A binder for this site on a glyoxalase from the Bacteroidota/Chlorobiota group faced a mixed chemical problem. Methionines, prolines and aromatic rings offered nonpolar surface to cover, but they lay among acids, amides and loop backbone, whose polar groups need partners when water is displaced.

Target sequence: MINSINWFEIPVKDFDRAKAFYGKLFDAEIQEMPHPDYKYGILPCDMQNGVGGGIVQGEGFEPSMTGPVIYLNGGDDLSGPLSRIEAAGGKVLMPKTSIGSNGFMAHFIDTEGNKLALHSMN

Starting minibinder: SEEERRERILRKIEELVEFARAQGLDRLVEKLYILIRRLQPGITSADMLEEFYEKLASLVEAVAERERRRARQ

Folding the sequences together gives this model.
Amino acid sequence: MINSINWFEIPVKDFDRAKAFYGKLFDAEIQEMPHPDYKYGILPCDMQNGVGGGIVQGEGFEPSMTGPVIYLNGGDDLSGPLSRIEAAGGKVLMPKTSIGSNGFMAHFIDTEGNKLALHSMN
Amino acid sequence: SEEERRERILRKIEELVEFARAQGLDRLVEKLYILIRRLQPGITSADMLEEFYEKLASLVEAVAERERRRARQ
């Protein structure tokens, strides 16, 4: 088993606001996928060699400060995406912090009220 | 008819998945099934299925092209 997850979904309340936030966070376009009952956006990922996820607005998808914390890929150095969070409308909770030989992490709140994290090796 | 058009588009989606599998993109195929099941294609309009197909085809094409470039290096 290479990965503990195959796909993740981040609940959002205002899809257009969330799409803008995550587009700025990753400095990339969020691919929208049509759905009859949800608004759905795919986060940037290598679909063949990595793990991906989406942002979802719809019934049963409620943002929260509690529950699972997803450590998003901060690239080579999470300082990049971290520096864009507040301008994009989020809030930094924990600045870039060393976790020893496992690299660095940070915590933030997105525009929807979810608590998430970033991880990078540098 | 609407139902015939939906069935035709669903076959195109299946062919796209089979193309990805034939390219050796098994991890992509896993994610395609997740996206397809979220759509609930049995009850989705033909227009929405067509839009879904077009976006899915674009994703598959991008991944396949990237993997071909990696194989040449």
């Amino acid at each position: 088993m290479i990965n503990s997850i195959n796909w993740f979904e981040i609940p959002v309340k205002d899809f257009d606001r969330a799409k803008a936030f995550y587009g700025k966070l990753f400095d990339a376009e969020i691919q929208e996928m049509p759905h009859p009952d949800y608004k759905y956006g795919i986060l940037p990922c290598d679909m063949q060699n990595g793990v991906g996820g989406g942002i979802v607005q719809g019934e049963g998808f409620e943002p929260s400060m509690t529950g699972p914390v997803i450590y998003l890929n901060g690239g080579d150095d999470l300082s990049g995406p971290l520096s864009r969070i507040e301008a994009a409308g989020g809030k930094v909770l924990m600045p870039k912090t060393s976790i020893g030989s496992n690299g660095f992490m940070a915590h933030f709140i997105d525009t929807e009220g979810n608590k998430l994290a970033l991880h990078s090796m540098n | 008819s609407e139902e015939e058009r939906r069935e035709r588009i669903l076959r195109k989606i299946e062919e796209l998945v089979e193309f990805a599998r034939a390219q050796g993109l098994d991890r992509l195929v896993e994610k395609l099934y997740i996206l397809i099941r979220r759509l609930q294609p049995g009850i989705t309009s033909a227009d929405m299925l067509e839009e879904f197909y077009e976006k899915l085809a674009s994703l598959v094409e991008a991944v396949a092209e990237r993997e071909r470039r990696r194989a040449r290096q």

All structures, and all gains or losses in binding, were computed rather than measured.

## Round 1: Glu51 and Glu67

The substitutions p.Glu51Asp/p.Glu67His, in binder helix 3, were predicted to weaken binding and were dropped. Asp51 still rested against target Pro34. Glu67 had touched target Gln48 and hydrogen-bonded to Asn49, despite the nearby negative charge of Asp46, whereas histidine found no lasting partner. Binder Lys55 also lost its bond to the backbone of target Glu32. Either substitution could have been responsible.

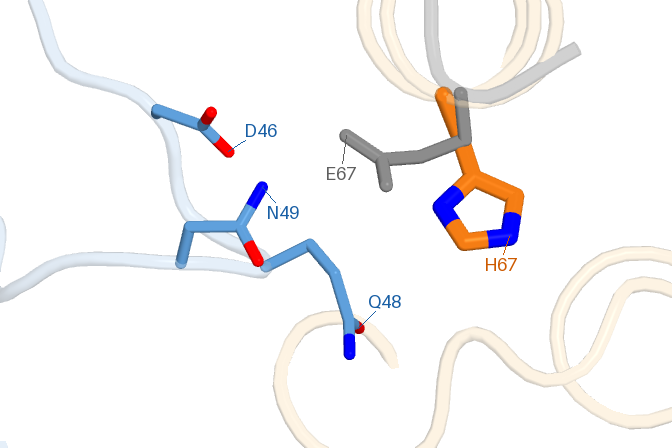
Binder p.Glu67His, with the old side chain gray, the new one orange, and target Asp46, Gln48 and Asn49 blue. Throughout, dashed lines are the polar contacts of just the one model drawn; some don't hold up in repeat predictions, and the text doesn't count them.

## Round 2: Arg27 and Arg72

Together, p.Arg27Gly/p.Arg72Ala were expected to enhance affinity, giving a new running best. In helix 2, Gly27 kept the backbone hydrogen bond to target Gln48 but gave up arginine's packing there and its bond to Gly50. Neighbouring binder Leu28 gained a backbone-to-backbone bond with target Met47, perhaps because glycine let the helix settle differently. Position 72, in helix 3, made no persistent contact in either form.

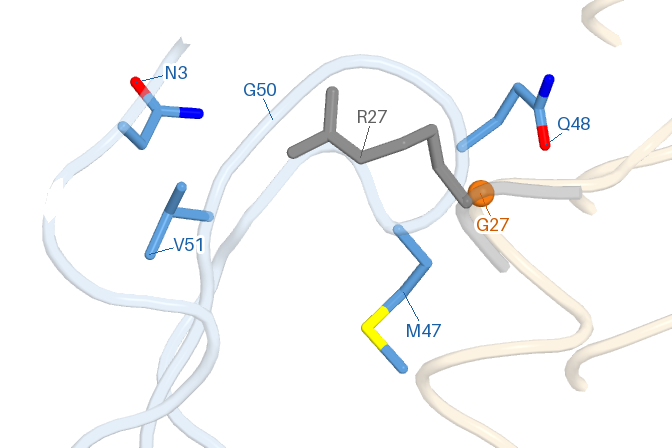
Binder p.Arg27Gly beside target Met47, Gln48 and Gly50.

## Round 3: Lys31 and Arg38

The predicted effect of p.Lys31Phe/p.Arg38Trp, in helix 2, was negative. Lys31 had laid its carbon chain against target Trp7 and Met47 while hydrogen-bonding to the backbone of Met47 and Gly50. Phenylalanine supplied only packing. Trp38 replaced a salt bridge to target Glu9 with a hydrogen bond. These polar losses may have outweighed the added aromatic surface, and neither substitution was kept.

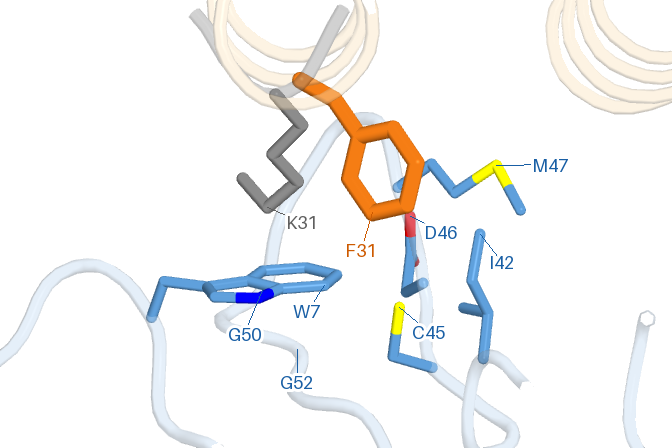
Binder p.Lys31Phe among target Trp7, Cys45, Met47 and Gly50.

## Round 4: Leu25 and Lys31

With p.Leu25Asp/p.Lys31Tyr, the binder was predicted to bind far more weakly, so the running best stood. The variant could not be placed reliably on the target. Plausibly, aspartate spoiled the packing of loop residue Leu25 against target Gln48, or tyrosine could not reproduce lysine's hydrogen bonds.

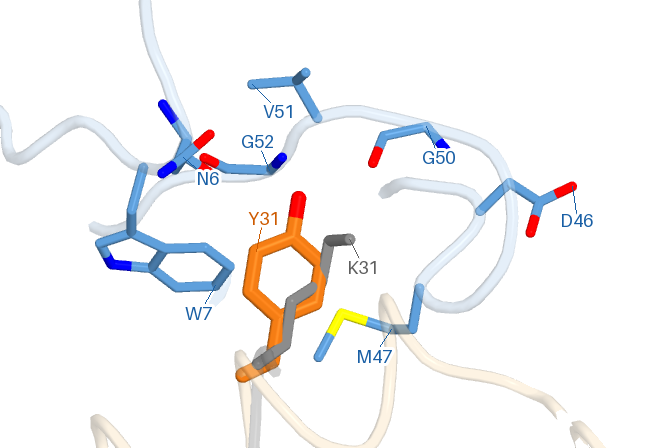
Binder p.Lys31Tyr, laid onto the earlier design's pose, near target Trp7, Met47 and Gly50.

## Round 5: Arg38

Alone, p.Arg38Ile was expected to leave affinity about unchanged and was not adopted. Isoleucine lost the salt bridge to target Glu9, retained contact with Tyr40 and His35, and reached Trp7. Nonpolar packing apparently could stand in for the charge pair.

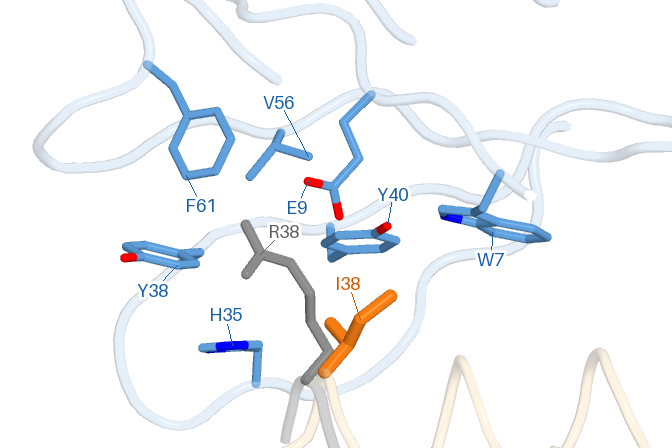
Binder p.Arg38Ile with target Trp7, Glu9, His35 and Tyr40.

## Round 6: Gly27 and Met48

The predicted effect of p.Gly27Arg/p.Met48Glu was neutral, leaving the running best in place. Arg27 recovered its contacts with target Gln48 and Gly50. In helix 3, Met48 had covered target Pro34, His35 and Pro36, but glutamate reached only Pro36. Restoring arginine without an evident cost cautioned against crediting glycine alone for round 2.

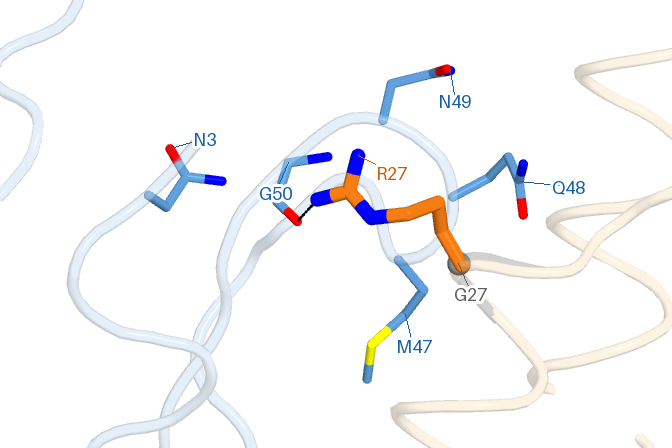
Binder p.Gly27Arg beside target Gln48 and Gly50.

## Round 7: Leu28 and Lys55

The pair p.Leu28Ala/p.Lys55Tyr was expected to hurt and was set aside. In helix 2, Ala28 preserved the bonds from its backbone to target Met47 and Gln48. In helix 3, Tyr55 stayed against target Met33 and Pro34 but lost lysine's packing and hydrogen bond with Glu32, one possible source of the penalty.

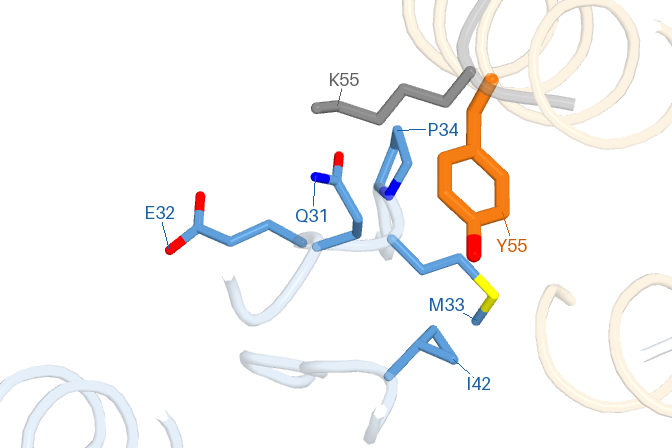
Binder p.Lys55Tyr alongside target Glu32, Met33 and Pro34.

## Round 8: Leu56

In helix 3, p.Leu56Ile was predicted to preserve binding and was not retained. Leucine lay against target Met33, whereas its isomer only grazed it, suggesting that this contact tolerated some loosening.

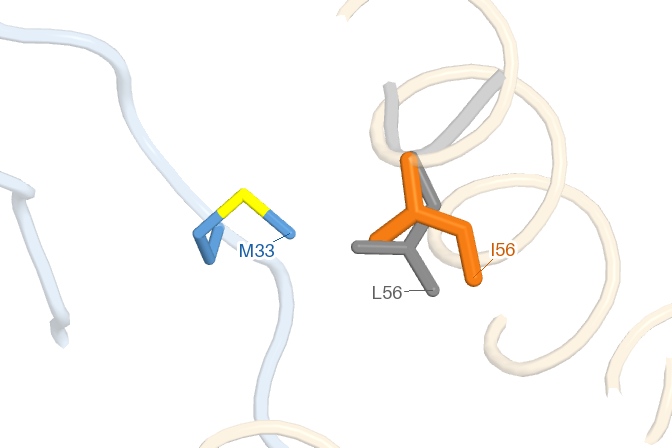
Binder p.Leu56Ile next to target Met33.

## Round 9: Leu28 and Lys55

Combining p.Leu28Phe/p.Lys55Glu was expected to reduce affinity, and both were discarded. Phe28 gained packing against target Met47 and Gln48 but lost the backbone bond to Met47. Glu55 exchanged contacts with target Glu32 for hydrogen bonds to Gln31. The new interactions seemingly did not repay those displaced.

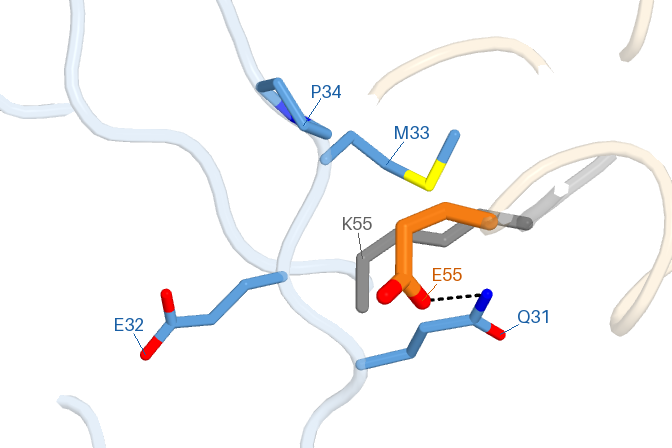
Binder p.Lys55Glu with target Gln31, Glu32, Met33 and Pro34.

## Round 10: Leu28

The single substitution p.Leu28Val was predicted to strengthen binding and entered the running best. Valine added packing against target Met47 and Gln48 while keeping its backbone bonds to both, a combination neither alanine nor phenylalanine had achieved. Its compact branching probably suited this loop. Elsewhere, binder Leu39 gained contact with target Met33 and Tyr40, although binder Arg38 and Lys55 lost some interactions.

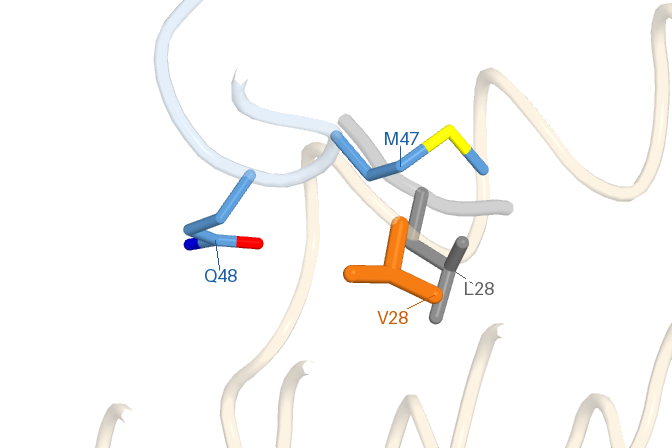
Binder p.Leu28Val beside target Met47 and Gln48.

## Round 11: Glu67

Shortening an acid with p.Glu67Asp had a neutral predicted effect, so glutamate stayed. Glu67 by now only brushed target Asn49, and aspartate had no regular partner. Binder Arg70 also lost its salt bridge to target Asp46, suggesting that this edge of the interface was forgiving.

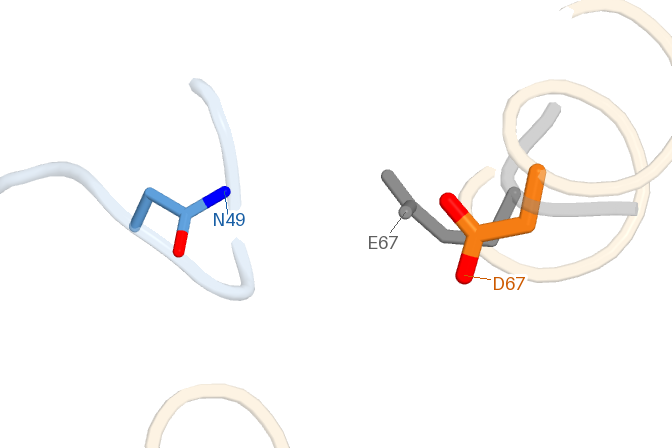
Binder p.Glu67Asp near target Asn49.

## Round 12: Glu51

The charge reversal p.Glu51Arg was predicted to weaken binding greatly and was rejected. Both side chains touched target Pro34, so the local contacts did not explain the result. Binder Leu39 lost its packing against target Met33, His35 and Tyr40, hinting at a wider rearrangement.

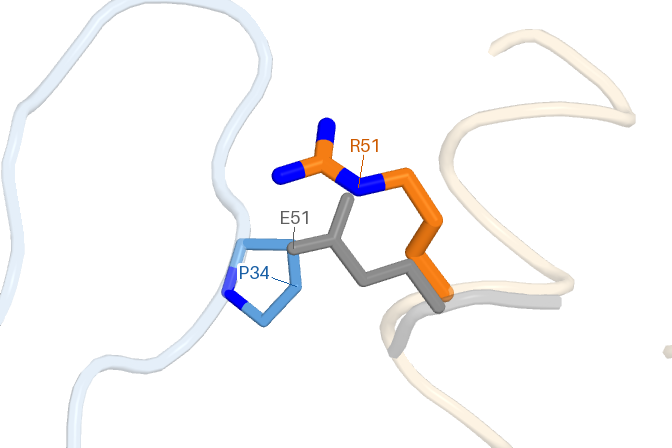
Binder p.Glu51Arg next to target Pro34.

## Round 13: Gly42 and Met48

The pair p.Gly42Leu/p.Met48Tyr was expected to reduce affinity sharply and went no further. In helix 2, Gly42 had scarcely reached the target, whereas leucine met target His35 and Tyr38. Tyr48 kept target Pro36 but lost Pro34 and His35. Glutamate had lost the same contacts in the neutral round 6, so added bulk at either position seemed a likelier cause.

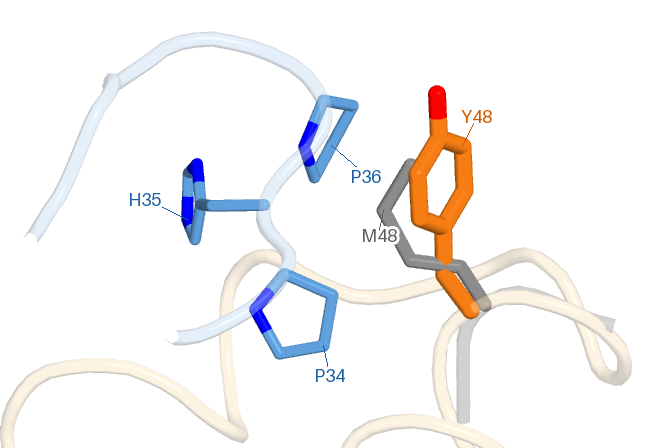
Binder p.Met48Tyr with target Pro34, His35 and Pro36.

## Round 14: Leu25 and Asp26

The predicted effect of p.Leu25His/p.Asp26Phe, where the loop enters helix 2, was strongly negative. His25 still touched target Gln48, but Phe26 lost the backbone hydrogen bond to it, and packing further along the helix also fell away. Aspartate often stabilizes the start of a helix, so its removal may have disturbed this segment. Neither substitution was kept.

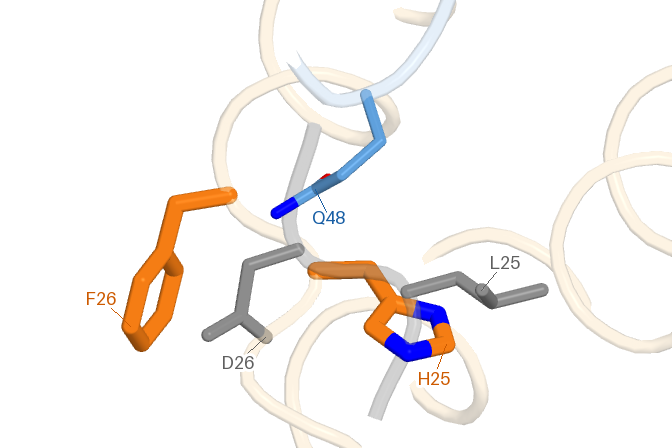
Binder p.Leu25His/p.Asp26Phe beside target Gln48.

## Round 15: Leu59

In helix 3, p.Leu59Gln was expected to hurt and was dropped. Leucine had lightly touched target Gln31, Ile42 and Met47. Glutamine hydrogen-bonded to Gln31, while binder Arg70 lost its salt bridge to target Asp46. The new bond may not have offset the cost of putting an amide in partly nonpolar surroundings.

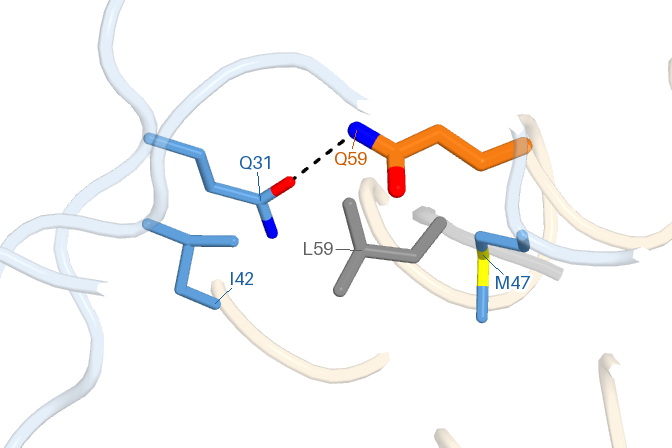
Binder p.Leu59Gln among target Gln31, Ile42 and Met47.

## Round 16: Val28 and Lys31

The variant p.Val28Ser/p.Lys31Tyr was predicted to bind much more weakly and was rejected. No dependable model of the complex emerged, so its contacts were unknown. Both replaced residues had gripped target Met47. The parallel with round 4 cast suspicion on Tyr31, although neither round isolated it.

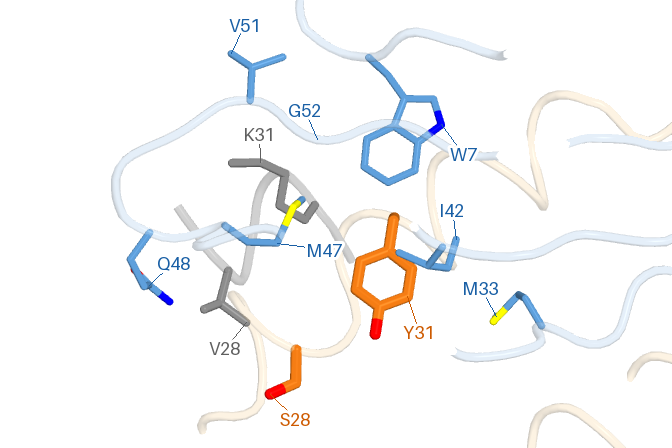
Binder p.Val28Ser/p.Lys31Tyr with target Trp7, Met47 and Gln48.

## Round 17: Leu59 and Val63

With p.Leu59Met/p.Val63Asn in helix 3, the binder was predicted to bind more tightly and became the running best. Flexible, nonpolar Met59 settled against target Ile42 and Met47, which leucine had only skimmed. Asn63 preserved valine's contact with target Met47 and added a hydrogen bond to its backbone. Binder Arg66 and Glu67 also gained contacts with target Asp46 and Asn49, respectively. Either substitution, or both, could have supplied the benefit.

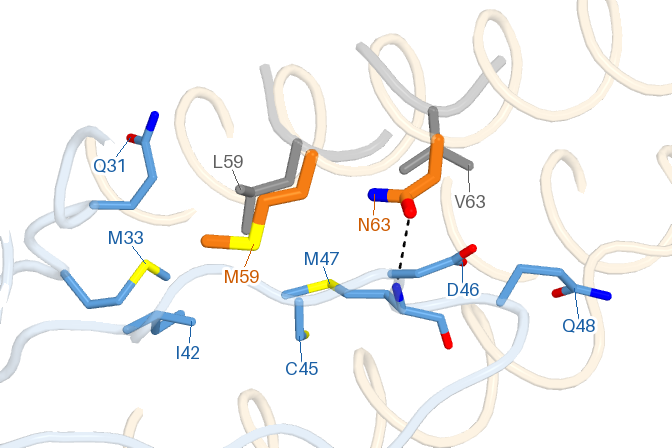
Binder p.Leu59Met/p.Val63Asn near target Ile42, Asp46 and Met47.

## Round 18: Val28 and Glu30

In helix 2, p.Val28Met/p.Glu30Thr was expected to reduce affinity and was not adopted. Met28 lost valine's packing against target Gln48, and Thr30 lost a faint contact with target Asn6. Binder Asn63 gained a bond to target Gln48 but stopped packing against Met47. The longer side chain at position 28 may have fitted less well, though threonine could have contributed.

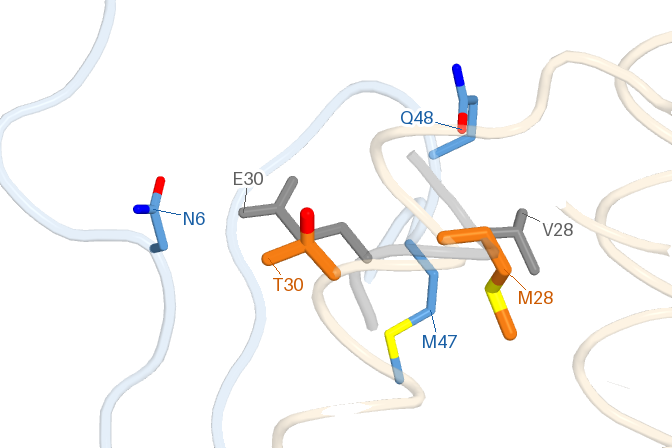
Binder p.Val28Met/p.Glu30Thr with target Asn6, Met47 and Gln48.

## What this target wants

The overall best carried p.Arg27Gly/p.Leu28Val/p.Leu59Met/p.Val63Asn/p.Arg72Ala. It was predicted to bind far more tightly than the start, with a confidently modelled interface.

Final sequence: SEEERRERILRKIEELVEFARAQGLDGVVEKLYILIRRLQPGITSADMLEEFYEKLASMVEANAERERRRAAQ

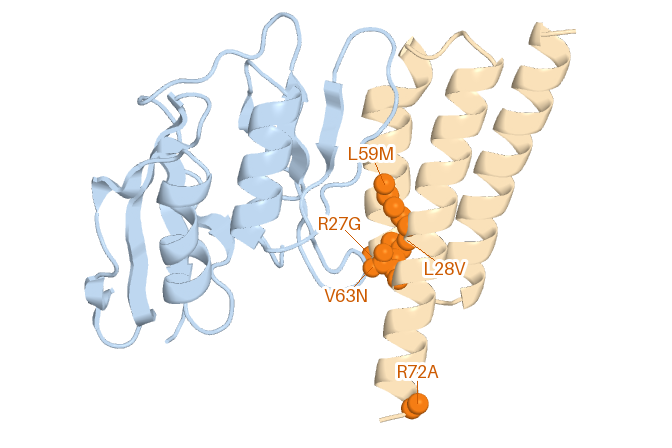
The whole final complex, with the target pale blue, the binder pale orange, and side chains that differ from the start as orange spheres.

The predictions favored a close fit around target Met47 and Gln48. The binder backbone at positions 24 and 26 to 28 hydrogen-bonded to Gln48, while compact Val28 touched both residues. Binder Lys31 combined packing with bonds to the target backbone, and nonpolar Met59 paired with the amide of Asn63 extended the hold on Met47.

Nonpolar binder side chains at 34, 35, 39, 48, 52 and 56 covered target Trp7, Tyr40, Ile42 and the stretch from Met33 to Pro36. Binder position 38 accepted arginine or isoleucine, 56 leucine or isoleucine, and 67 either acid.

The predictions argued most directly against arginine in place of binder Glu51 and glutamine at 59. Less certainly, because the substitutions came in pairs, they disfavored aromatic rings at 31, added bulk at 42 and 48, and replacement of Leu25, Asp26 or Lys55.